The target is an acyl-CoA thioesterase from a Xanthomonadales bacterium.

Target sequence: MIAPVLRRSVIDTAERAGPIHPRQTGRRWDNGQPHCTTRDPMSEGTLLIEHEVEVRWRDLDAYNHVNNASFLTFLEEARVRWFGTLPGPWRGPDGEPVLARIETSFKRSIGHPSTVVVRLHAVRAGNTSLVLGHRIEDRRSGEVCADGLTVLVWVSPEDGRPVPLPAMVRRAVAGESMA

Starting nanobody sequence: QVQLVESGGGLVQAGGSLRLSCAASGRTFDDYAMGWFRQAPGKEREIVGAIDDVVGSTYYADSVRGRVTISRDYAQNTVYLQMNSLKPEDTAVYYCAAISYLNLRNIRRPDSYDYWGQGTQVTVSS

Co-folded model of the target and the binder:
């Protein structure tokens, strides 16, 4: 019997204090440039999935905005849908993905009614880990409501040790057709 | 299997600067966050700082905040510790170490790190 959620949601807090990168520079890269200064590491790499979510009344908090925890649910659903597109078992005796870290910046509130688009990109793949860039955009305005990074690690179901990414996952993040 | 080798230690006068490097072996470097620790004679090993630039996080111990910077070069499989305004109290053996993304909540704890370098001596003379 599958329990409905052992979402290990240690949003590791985040000491999200610091400025990250890129270092803020006083120089703008867009003088005569084609606006490549809007490059966002979270949207670089292979696009894995676009998933539309129709915001529900139950997703709202007491301020009539989507609860921040609901953003994480939208991200989880997008990951599960992406796994569903893979041409074979993405988990099993070979290993299963564990959410090791998720970091999200909440940039704009989302109201009701609305539809958002969740995008996941493969930002970096190590031997046993995958870093996804995630974005949630308002479908109508195109504005970014939240973005960040998700770190998955494939681990042995037997002893919890990191194991290599499954071959179909590695091919998908490289942009290869899986057929 | 990650192998870490520190370099760049040595003798420096107080107020000076030193840059330590930690070269990592193998393609598994991308699977880890990195920390720098130090151990003075007769003292326990303590964190200097750590970097997980995948999600843009760095940590620095209060004793060195503002005087050190950690950076990481994935193409070179190297992590750096730039130390400025050095004091005699900074004299120690400095170690780099690698911690699994599964254990990031324990990034400040030496016991949670999977791989360690051999250490490099930094001596700050007055």
């Amino acid at each position: 019997m599958i329990a409905p959620v052992l979402r290990r949601s240690v949003i590791d807090t985040a000491e999200r204090a610091g400025p990250i990168h890129p270092r803020q520079t006083g120089r703008r890269w867009d003088n005569g440039q084609p606006h490549c200064t809007t490059r966002d590491p979270m949207s670089e790499g292979t696009l894995l999935i676009e998933h539309e979510v129709e915001v529900r009344w139950r997703d709202l908090d007491a301020y009539n905005h989507v609860n921040n925890a609901s953003f994480l649910t939208f991200l989880e659903e997008a990951r599960v849908r992406w796994f569903g597109t893979l041409p074979g078992p993405w988990r099993g005796p070979d290993g299963e993905p564990v959410l090791a870290r998720i970091e999200t910046s909440f940039k704009r509130s989302i109201g009701h009614p609305s539809t958002v688009v969740v995008r996941l990109h493969a930002v970096r793949a190590g031997n046993t880990s995958l870093v996804l860039g995630h974005r949630i955009e308002d479908r109508r305005s195109g504005e970014v409501c939240a973005d960040g990074l998700t770190v998955l690690v494939w681990v042995s179901p037997e002893d919890g040790r990191p194991v290599p990414l499954p071959a179909m996952v590695r091919r998908a993040v490289a942009g290869e057709s899986m057929a | 299997q990650v192998q870490l080798v520190e370099s760049g230690g040595g003798l420096v006068q107080a107020g000076g600067s030193l840059r330590l490097s930690c070269a990592a072996s193998g393609r598994t470097f991308d699977d880890y966050a990195m920390g720098w620790f130090r151990q003075a004679p007769g003292k326990e090993r303590e964190i200097v700082g750590a970097i997980d630039d995948v999600v843009g996080s760095t940590y620095y111990a209060d004793s060195v905040r503002g005087r050190v910077t950690i950076s990481r070069d994935y193409a070179q499989n190297t992590v750096y510790l730039q130390m400025n305004s050095l004091k005699p109290e900074d004299t120690a053996v400095y170690y780099c170490a690698a911690i699994s993304y599964l254990n990031l909540r324990n990034i400040r704890r030496p016991d949670s790190y999977d791989y360690w370098g051999q250490g490099t001596q930094v001596t700050v003379s007055s």

Every structure and binding outcome here is a prediction, with no experimental measurement behind it.

The first candidate swaps valine 55 to aspartate in the nanobody's CDR2 loop (numbering runs sequentially along each chain). Val55 rests against the target's Arg101, Glu103 and Leu149. This binder is predicted to bind more weakly than the starting design, which remains the current lead. No reliable bound structure emerges, but a likely cost is placing a negative charge beside Glu103 and the nonpolar Leu149.

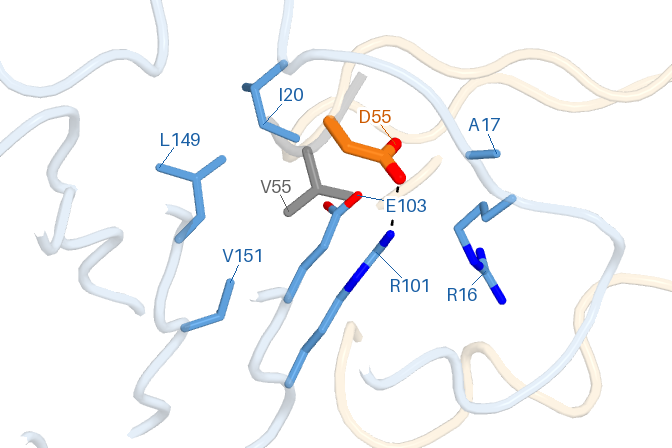
Valine 55 to aspartate, with the old side chain gray, the new one orange, and target residues including Arg101, Glu103 and Leu149 blue. The close-ups each come from a single predicted structure, whose polar contacts are dashed; the description keeps to bonds found in a majority of the models.

The next swap, also in CDR2, is serine 57 to lysine. Ser57 only grazes the target's Arg101. The substitution is neutral for predicted affinity and is not kept. The binder shifts, and Lys57 lies near the similarly charged Arg101 with no evident favorable partner.

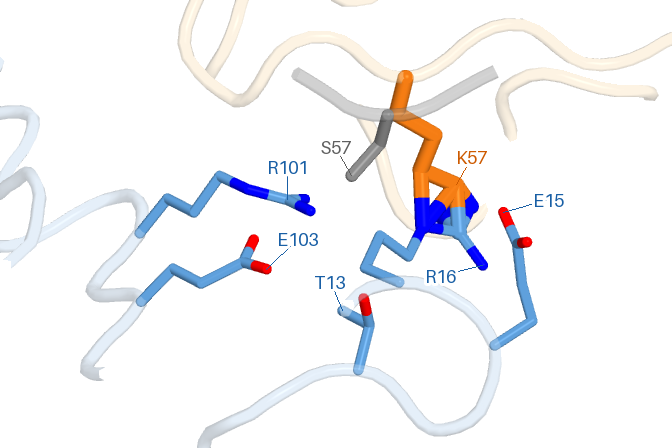
Serine 57 to lysine, shown with target Arg101 and Glu103.

Valine 55 to tryptophan enlarges the side chain that meets the target's Arg101, Glu103 and Leu149. Modelled affinity is higher than before, and this candidate becomes the current lead. Trp55 lies against Arg101, Glu103 and Val151 and hydrogen-bonds to Glu103. As the binder resettles, its Asp30 gains a salt bridge to target Arg124, contact with Gly126 and a backbone hydrogen bond to Ser129. The indole probably suits this mixed surface by combining a broad nonpolar face with a hydrogen-bond donor.

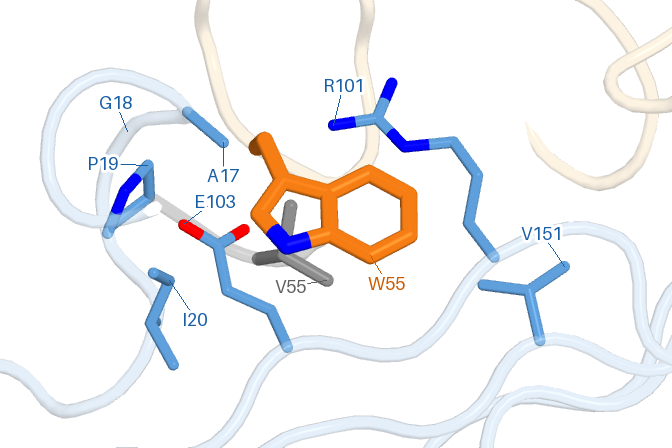
Valine 55 to tryptophan, shown with target Arg101, Glu103 and Val151.

Aspartate 30 to glycine, in CDR1, comes together with serine 57 to lysine. Asp30 engages target Arg124, Gly126 and Ser129, while Ser57 now has no lasting contact. The change is predicted to hurt binding and is dropped. In a shifted pose, Gly30 only brushes Arg124 and Ser129, and Lys57 forms a salt bridge with target Glu103 near Arg101. Losing the aspartate's contacts may outweigh that gain, although the paired swaps leave the cause uncertain.

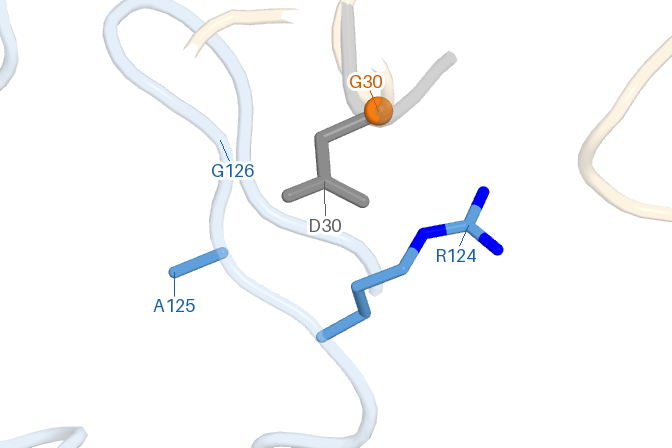
Aspartate 30 to glycine, shown with target Arg124, Ala125 and Gly126.

Another candidate combines aspartate 30 to threonine with aspartate 31 to leucine. Asp30 pairs with target Arg124. Asp31 nestles against the target loop of Gly126, Asn127 and Thr128, hydrogen-bonding to the backbone of Asn127, Thr128 and Ser129 and to the Thr128 and Ser129 side chains. Together the swaps are a large setback for predicted binding, and neither is kept. The binder cannot be placed with confidence. Leucine's inability to form those hydrogen bonds is a plausible cause, though Thr30 may contribute.

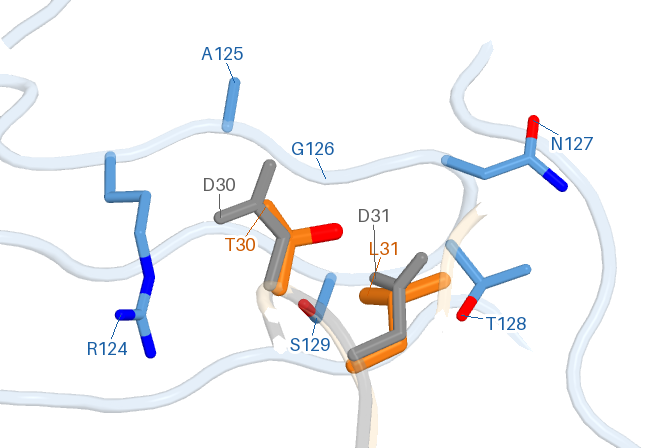
Aspartate 30 to threonine and aspartate 31 to leucine, overlaid on the earlier pose beside target Arg124 through Ser129.

In CDR3, leucine 102 to tryptophan alters a residue that sits on the target's Val98, Ala100 and Val153. This binder is expected to bind far more weakly than the current lead and is set aside. It finds no dependable pose, so the explanation is tentative: the large, rigid ring may fit poorly on this patch of small nonpolar side chains.

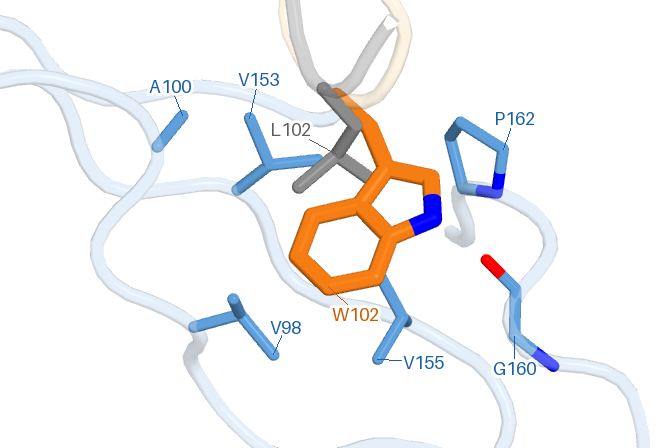
Leucine 102 to tryptophan, overlaid on the earlier pose with target Val98, Ala100 and Val153.

Leucine 102 to serine is next paired with leucine 104 to proline. Leu102 covers that same patch, and Leu104 leans on target Arg101. The double substitution sharply reduces predicted affinity and is discarded. The bound arrangement is uncertain. Serine offers less nonpolar surface and proline could distort CDR3, so either may be responsible.

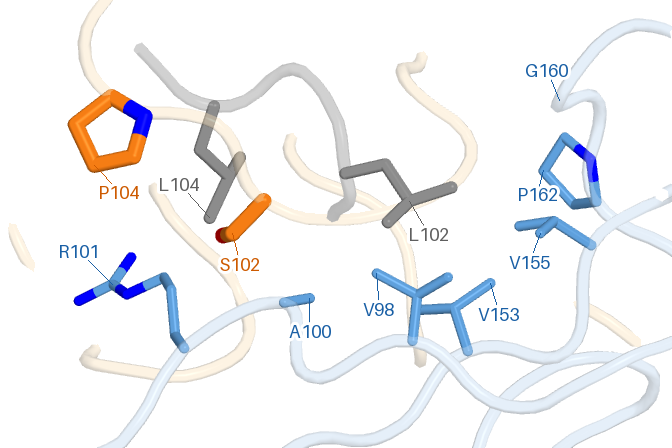
Leucine 102 to serine and leucine 104 to proline, overlaid on the earlier pose with target Val98, Ala100, Arg101 and Val153.

Isoleucine 51 to tyrosine and serine 57 to arginine replace CDR2 residues that make no consistent contact with the target. Computed affinity ends up higher than before, and both swaps join Trp55 in the current lead. The pose adjusts, and Arg57 forms a salt bridge with target Glu103 despite the nearby positive charge of Arg101. Tyr51 has no steady partner. The salt bridge is the more visible explanation, but an indirect effect of Tyr51 on the loop cannot be excluded.

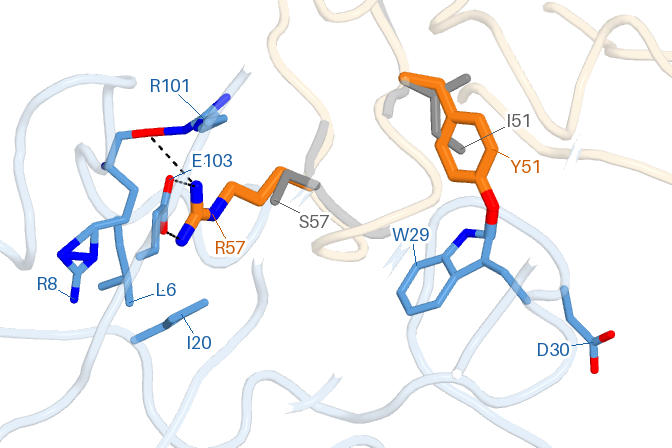
Isoleucine 51 to tyrosine and serine 57 to arginine, with the old binder overlaid on the new pose near target Trp29, Arg101 and Glu103.

Aspartate 31 to serine shortens the CDR1 side chain that hydrogen-bonds to target Asn127, Thr128 and Ser129. The change badly hurts predicted binding, so Asp31 stays. No convincing complex results. Because this swap stands alone, it suggests that polarity is not enough: the target loop seems to need the reach and charge of a carboxylate, which can accept hydrogen bonds from several directions.

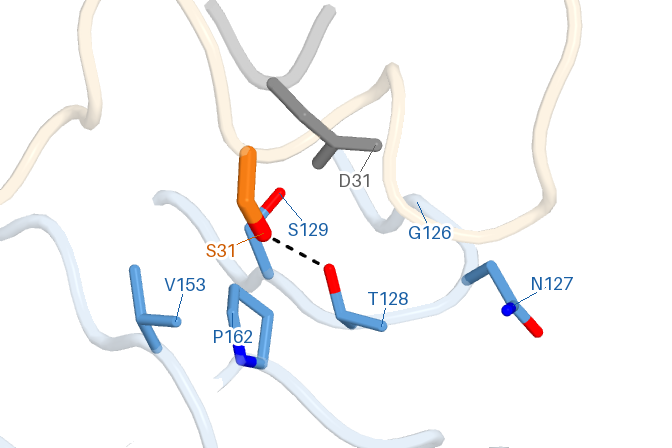
Aspartate 31 to serine, shown with target Gly126, Asn127, Thr128 and Ser129.

Tyrosine 51 to arginine puts a charge at a CDR2 position with no regular target contact. Introduced into this binder, it is a neutral change for predicted binding, and Tyr51 is retained. Arg51 likewise finds no partner, which may explain the tolerance. The binder moves and its Asp53 loses a salt bridge to target Arg124, apparently at little net cost.

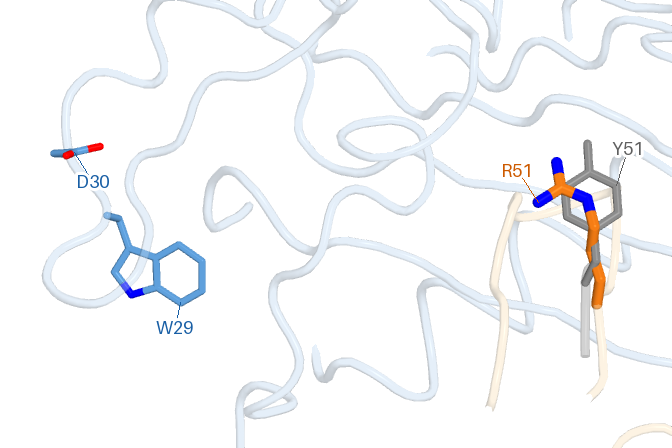
Tyrosine 51 to arginine, shown with the target's Trp29 and Asp30.

Tryptophan 55 to arginine removes the ring that now touches target Arg101, Glu103, Leu149 and Val151 and hydrogen-bonds to Glu103. This candidate is predicted to bind far more weakly than the current lead, which keeps Trp55. Its position on the target is unresolved. Arginine could in principle pair with Glu103, but it probably repels Arg101 and covers the nonpolar residues poorly.

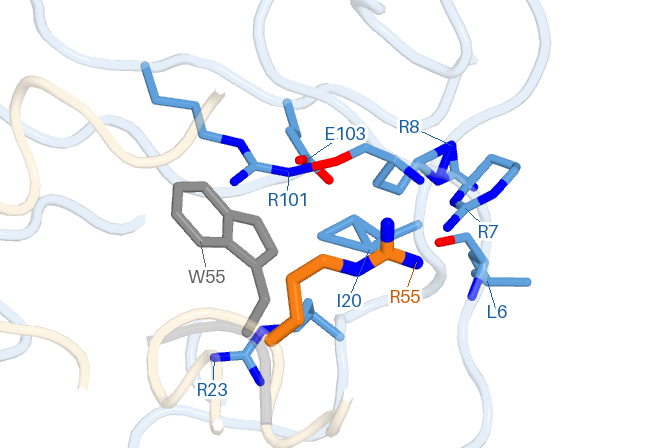
Tryptophan 55 to arginine, overlaid on the earlier pose with target Arg101 and Glu103.

The next swap is aspartate 30 to tryptophan. In the current lead, Asp30 touches target Arg124 and Gly126 and makes a backbone hydrogen bond to Ser129. The substitution reduces modelled affinity and is not carried forward. After a shift in pose, Trp30 keeps the Arg124 contact and the backbone bond but loses Gly126. A small acidic residue is probably a better neighbor for the positive Arg124 than a bulky neutral ring.

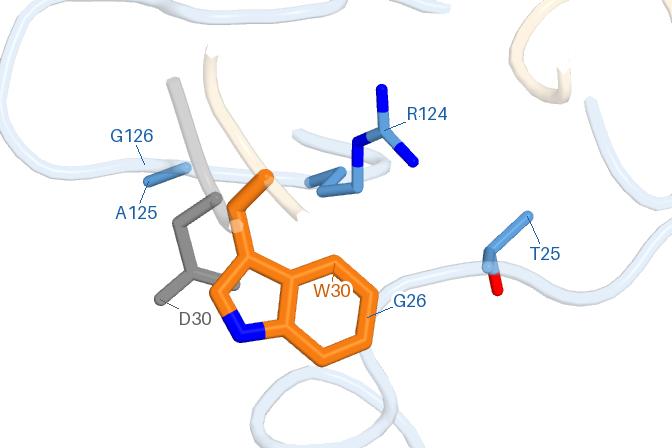
Aspartate 30 to tryptophan, shown with target Arg124, Ala125 and Gly126.

Glycine 56 to lysine adds a long side chain at a CDR2 position that has no stable contact with the target. The model suggests that this leaves affinity higher than before, and Lys56 enters the current lead. The binder shifts, bringing Lys56 near target Arg124. Like charges would ordinarily repel, so the contacts do not explain the gain.

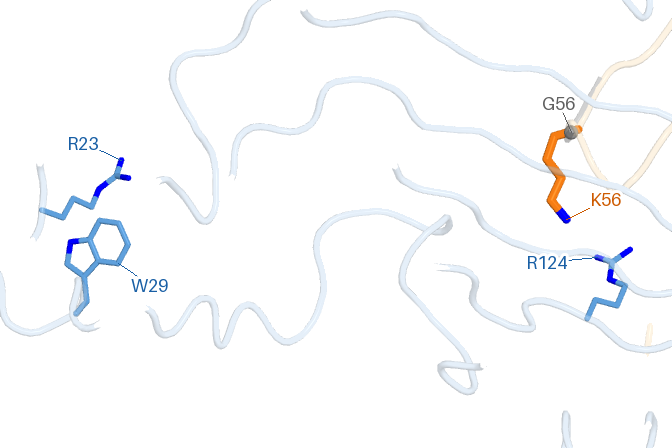
Glycine 56 to lysine, shown with target Arg23, Trp29 and Arg124.

Leucine 102 to serine now appears alone, at the CDR3 contact with target Val98, Ala100 and Val153. The change is computed to hurt binding, and Leu102 remains. In the altered pose Ser102 reaches only Val153. It likely gives up nonpolar packing without supplying anything in return.

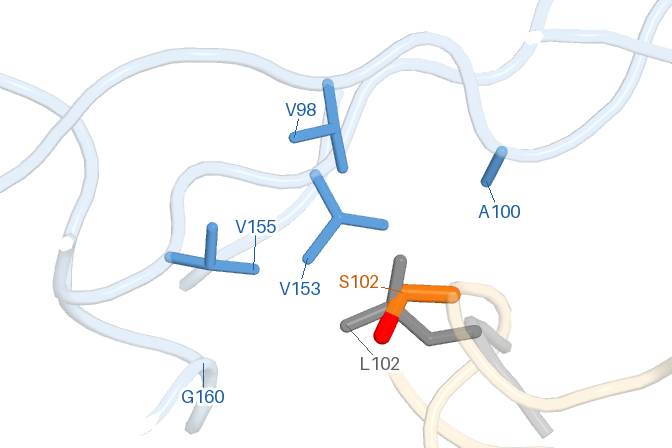
Leucine 102 to serine, shown with target Val98, Ala100 and Val153.

Leucine 102 to tryptophan returns alongside aspartate 111 to serine, also in CDR3. Leu102 rests on target Val98, Ala100 and Val153, whereas Asp111 has no persistent contact. The pair is a major setback for predicted binding and is dropped. Trp102 keeps leucine's partners and adds target Leu99 and Val155, while Ser111 engages nothing. The pose changes, taking binder Arg27 away from target Arg170. Wider contact need not mean a better fit: given the earlier result for tryptophan alone, its bulk is the likelier cause.

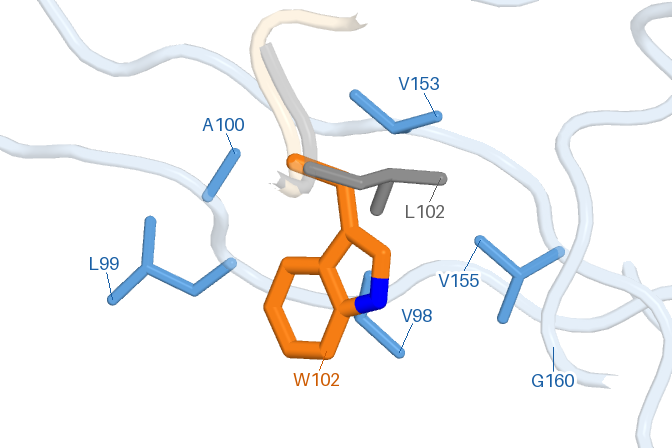
Leucine 102 to tryptophan, with the old binder overlaid on the new pose near target Val98, Leu99, Ala100, Val153 and Val155.

Tryptophan 55 to leucine puts a smaller nonpolar residue where the indole spans target Arg101, Glu103, Leu149 and Val151. This binder is expected to bind much more weakly than the current lead and is not kept. Leu55 still touches Arg101 and Glu103 but loses Leu149, Val151 and the hydrogen bond to Glu103. As the binder moves, its Tyr101 gains a hydrogen bond to target Arg124, while its Asp30 loses both packing and a salt bridge there. Hydrophobicity alone thus seems insufficient at position 55.

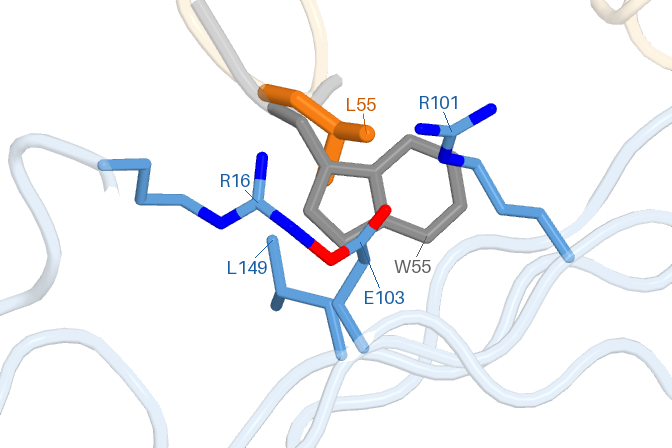
Tryptophan 55 to leucine, with the old binder overlaid on the new pose near target Arg101, Glu103 and Leu149.

Leucine 102 to arginine brings a charged, flexible side chain to the contact with target Val98, Ala100 and Val153. The substitution is about neutral for predicted affinity, so the current lead keeps Leu102. With the binder repositioned, Arg102 lies against Ala100 and hydrogen-bonds to the backbone of target Gly160. That bond may offset the lost packing, a trade for which serine is presumably too short and tryptophan too rigid.

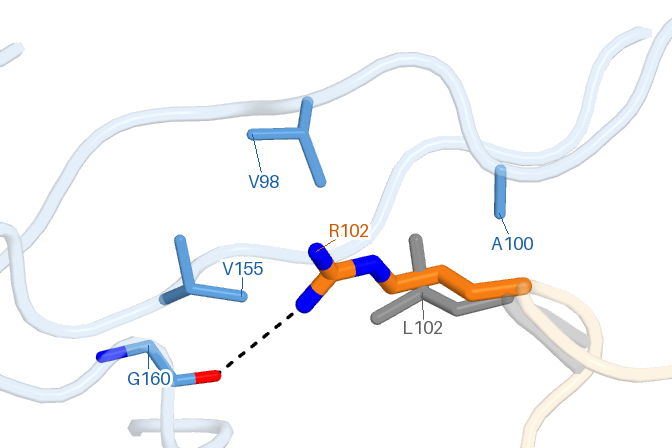
Leucine 102 to arginine, with the old binder overlaid on the new pose near target Val98, Ala100 and Gly160.

Aspartate 31 to arginine is combined with tyrosine 101 to isoleucine. Asp31 holds the target loop from Gly126 to Ser129, and the binder's Tyr101, in CDR3, touches target Val151. Modelled affinity is far lower than before, and neither swap is adopted. No trustworthy pose is found. Loss of the Asp31 hydrogen bonds would agree with the serine result at that position, but the share due to Ile101 is unknown.

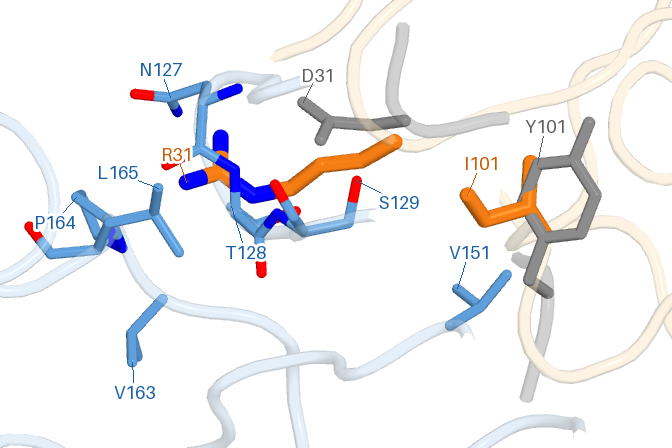
Aspartate 31 to arginine and tyrosine 101 to isoleucine, overlaid on the earlier pose with target Asn127, Thr128, Ser129 and Val151.

The best design overall carries isoleucine 51 to tyrosine, valine 55 to tryptophan, glycine 56 to lysine and serine 57 to arginine. It is predicted to bind far better than the starting nanobody, through a confidently modelled interface.

Final sequence: QVQLVESGGGLVQAGGSLRLSCAASGRTFDDYAMGWFRQAPGKEREIVGAYDDVWKRTYYADSVRGRVTISRDYAQNTVYLQMNSLKPEDTAVYYCAAISYLNLRNIRRPDSYDYWGQGTQVTVSS

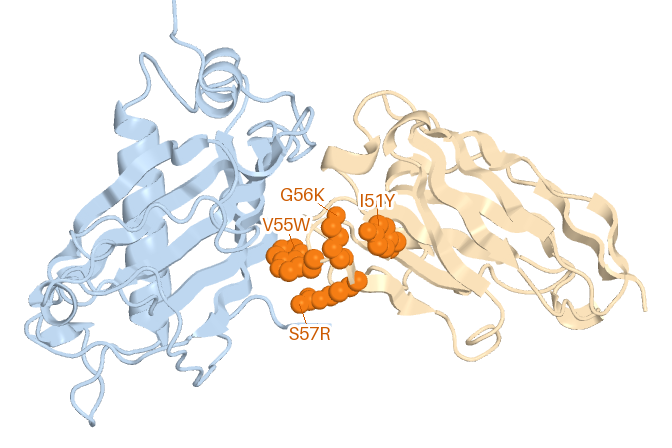
The whole final complex, with the target pale blue, the binder pale orange and the side chains that differ from the start as orange spheres.

Against this target, the predictions favor an interface carried by all three binder loops. In CDR1, position 31 calls for aspartate to hydrogen-bond with target Asn127 through Ser129, and position 30 does best with aspartate beside target Arg124. In CDR2, position 55 favors tryptophan, which reaches target Leu149 and Val151 while donating a hydrogen bond to Glu103. Arg57 also pairs with Glu103, though its predicted benefit is seen only together with Tyr51, and Lys56 is favored for reasons that remain unclear. In CDR3, position 102 suits leucine on target Val98, Ala100 and Val153, with arginine tolerated.

The predictions argue against replacing Asp31, against tryptophan at position 30, against charged or smaller aliphatic residues at position 55, and against either tiny serine or bulky tryptophan at position 102.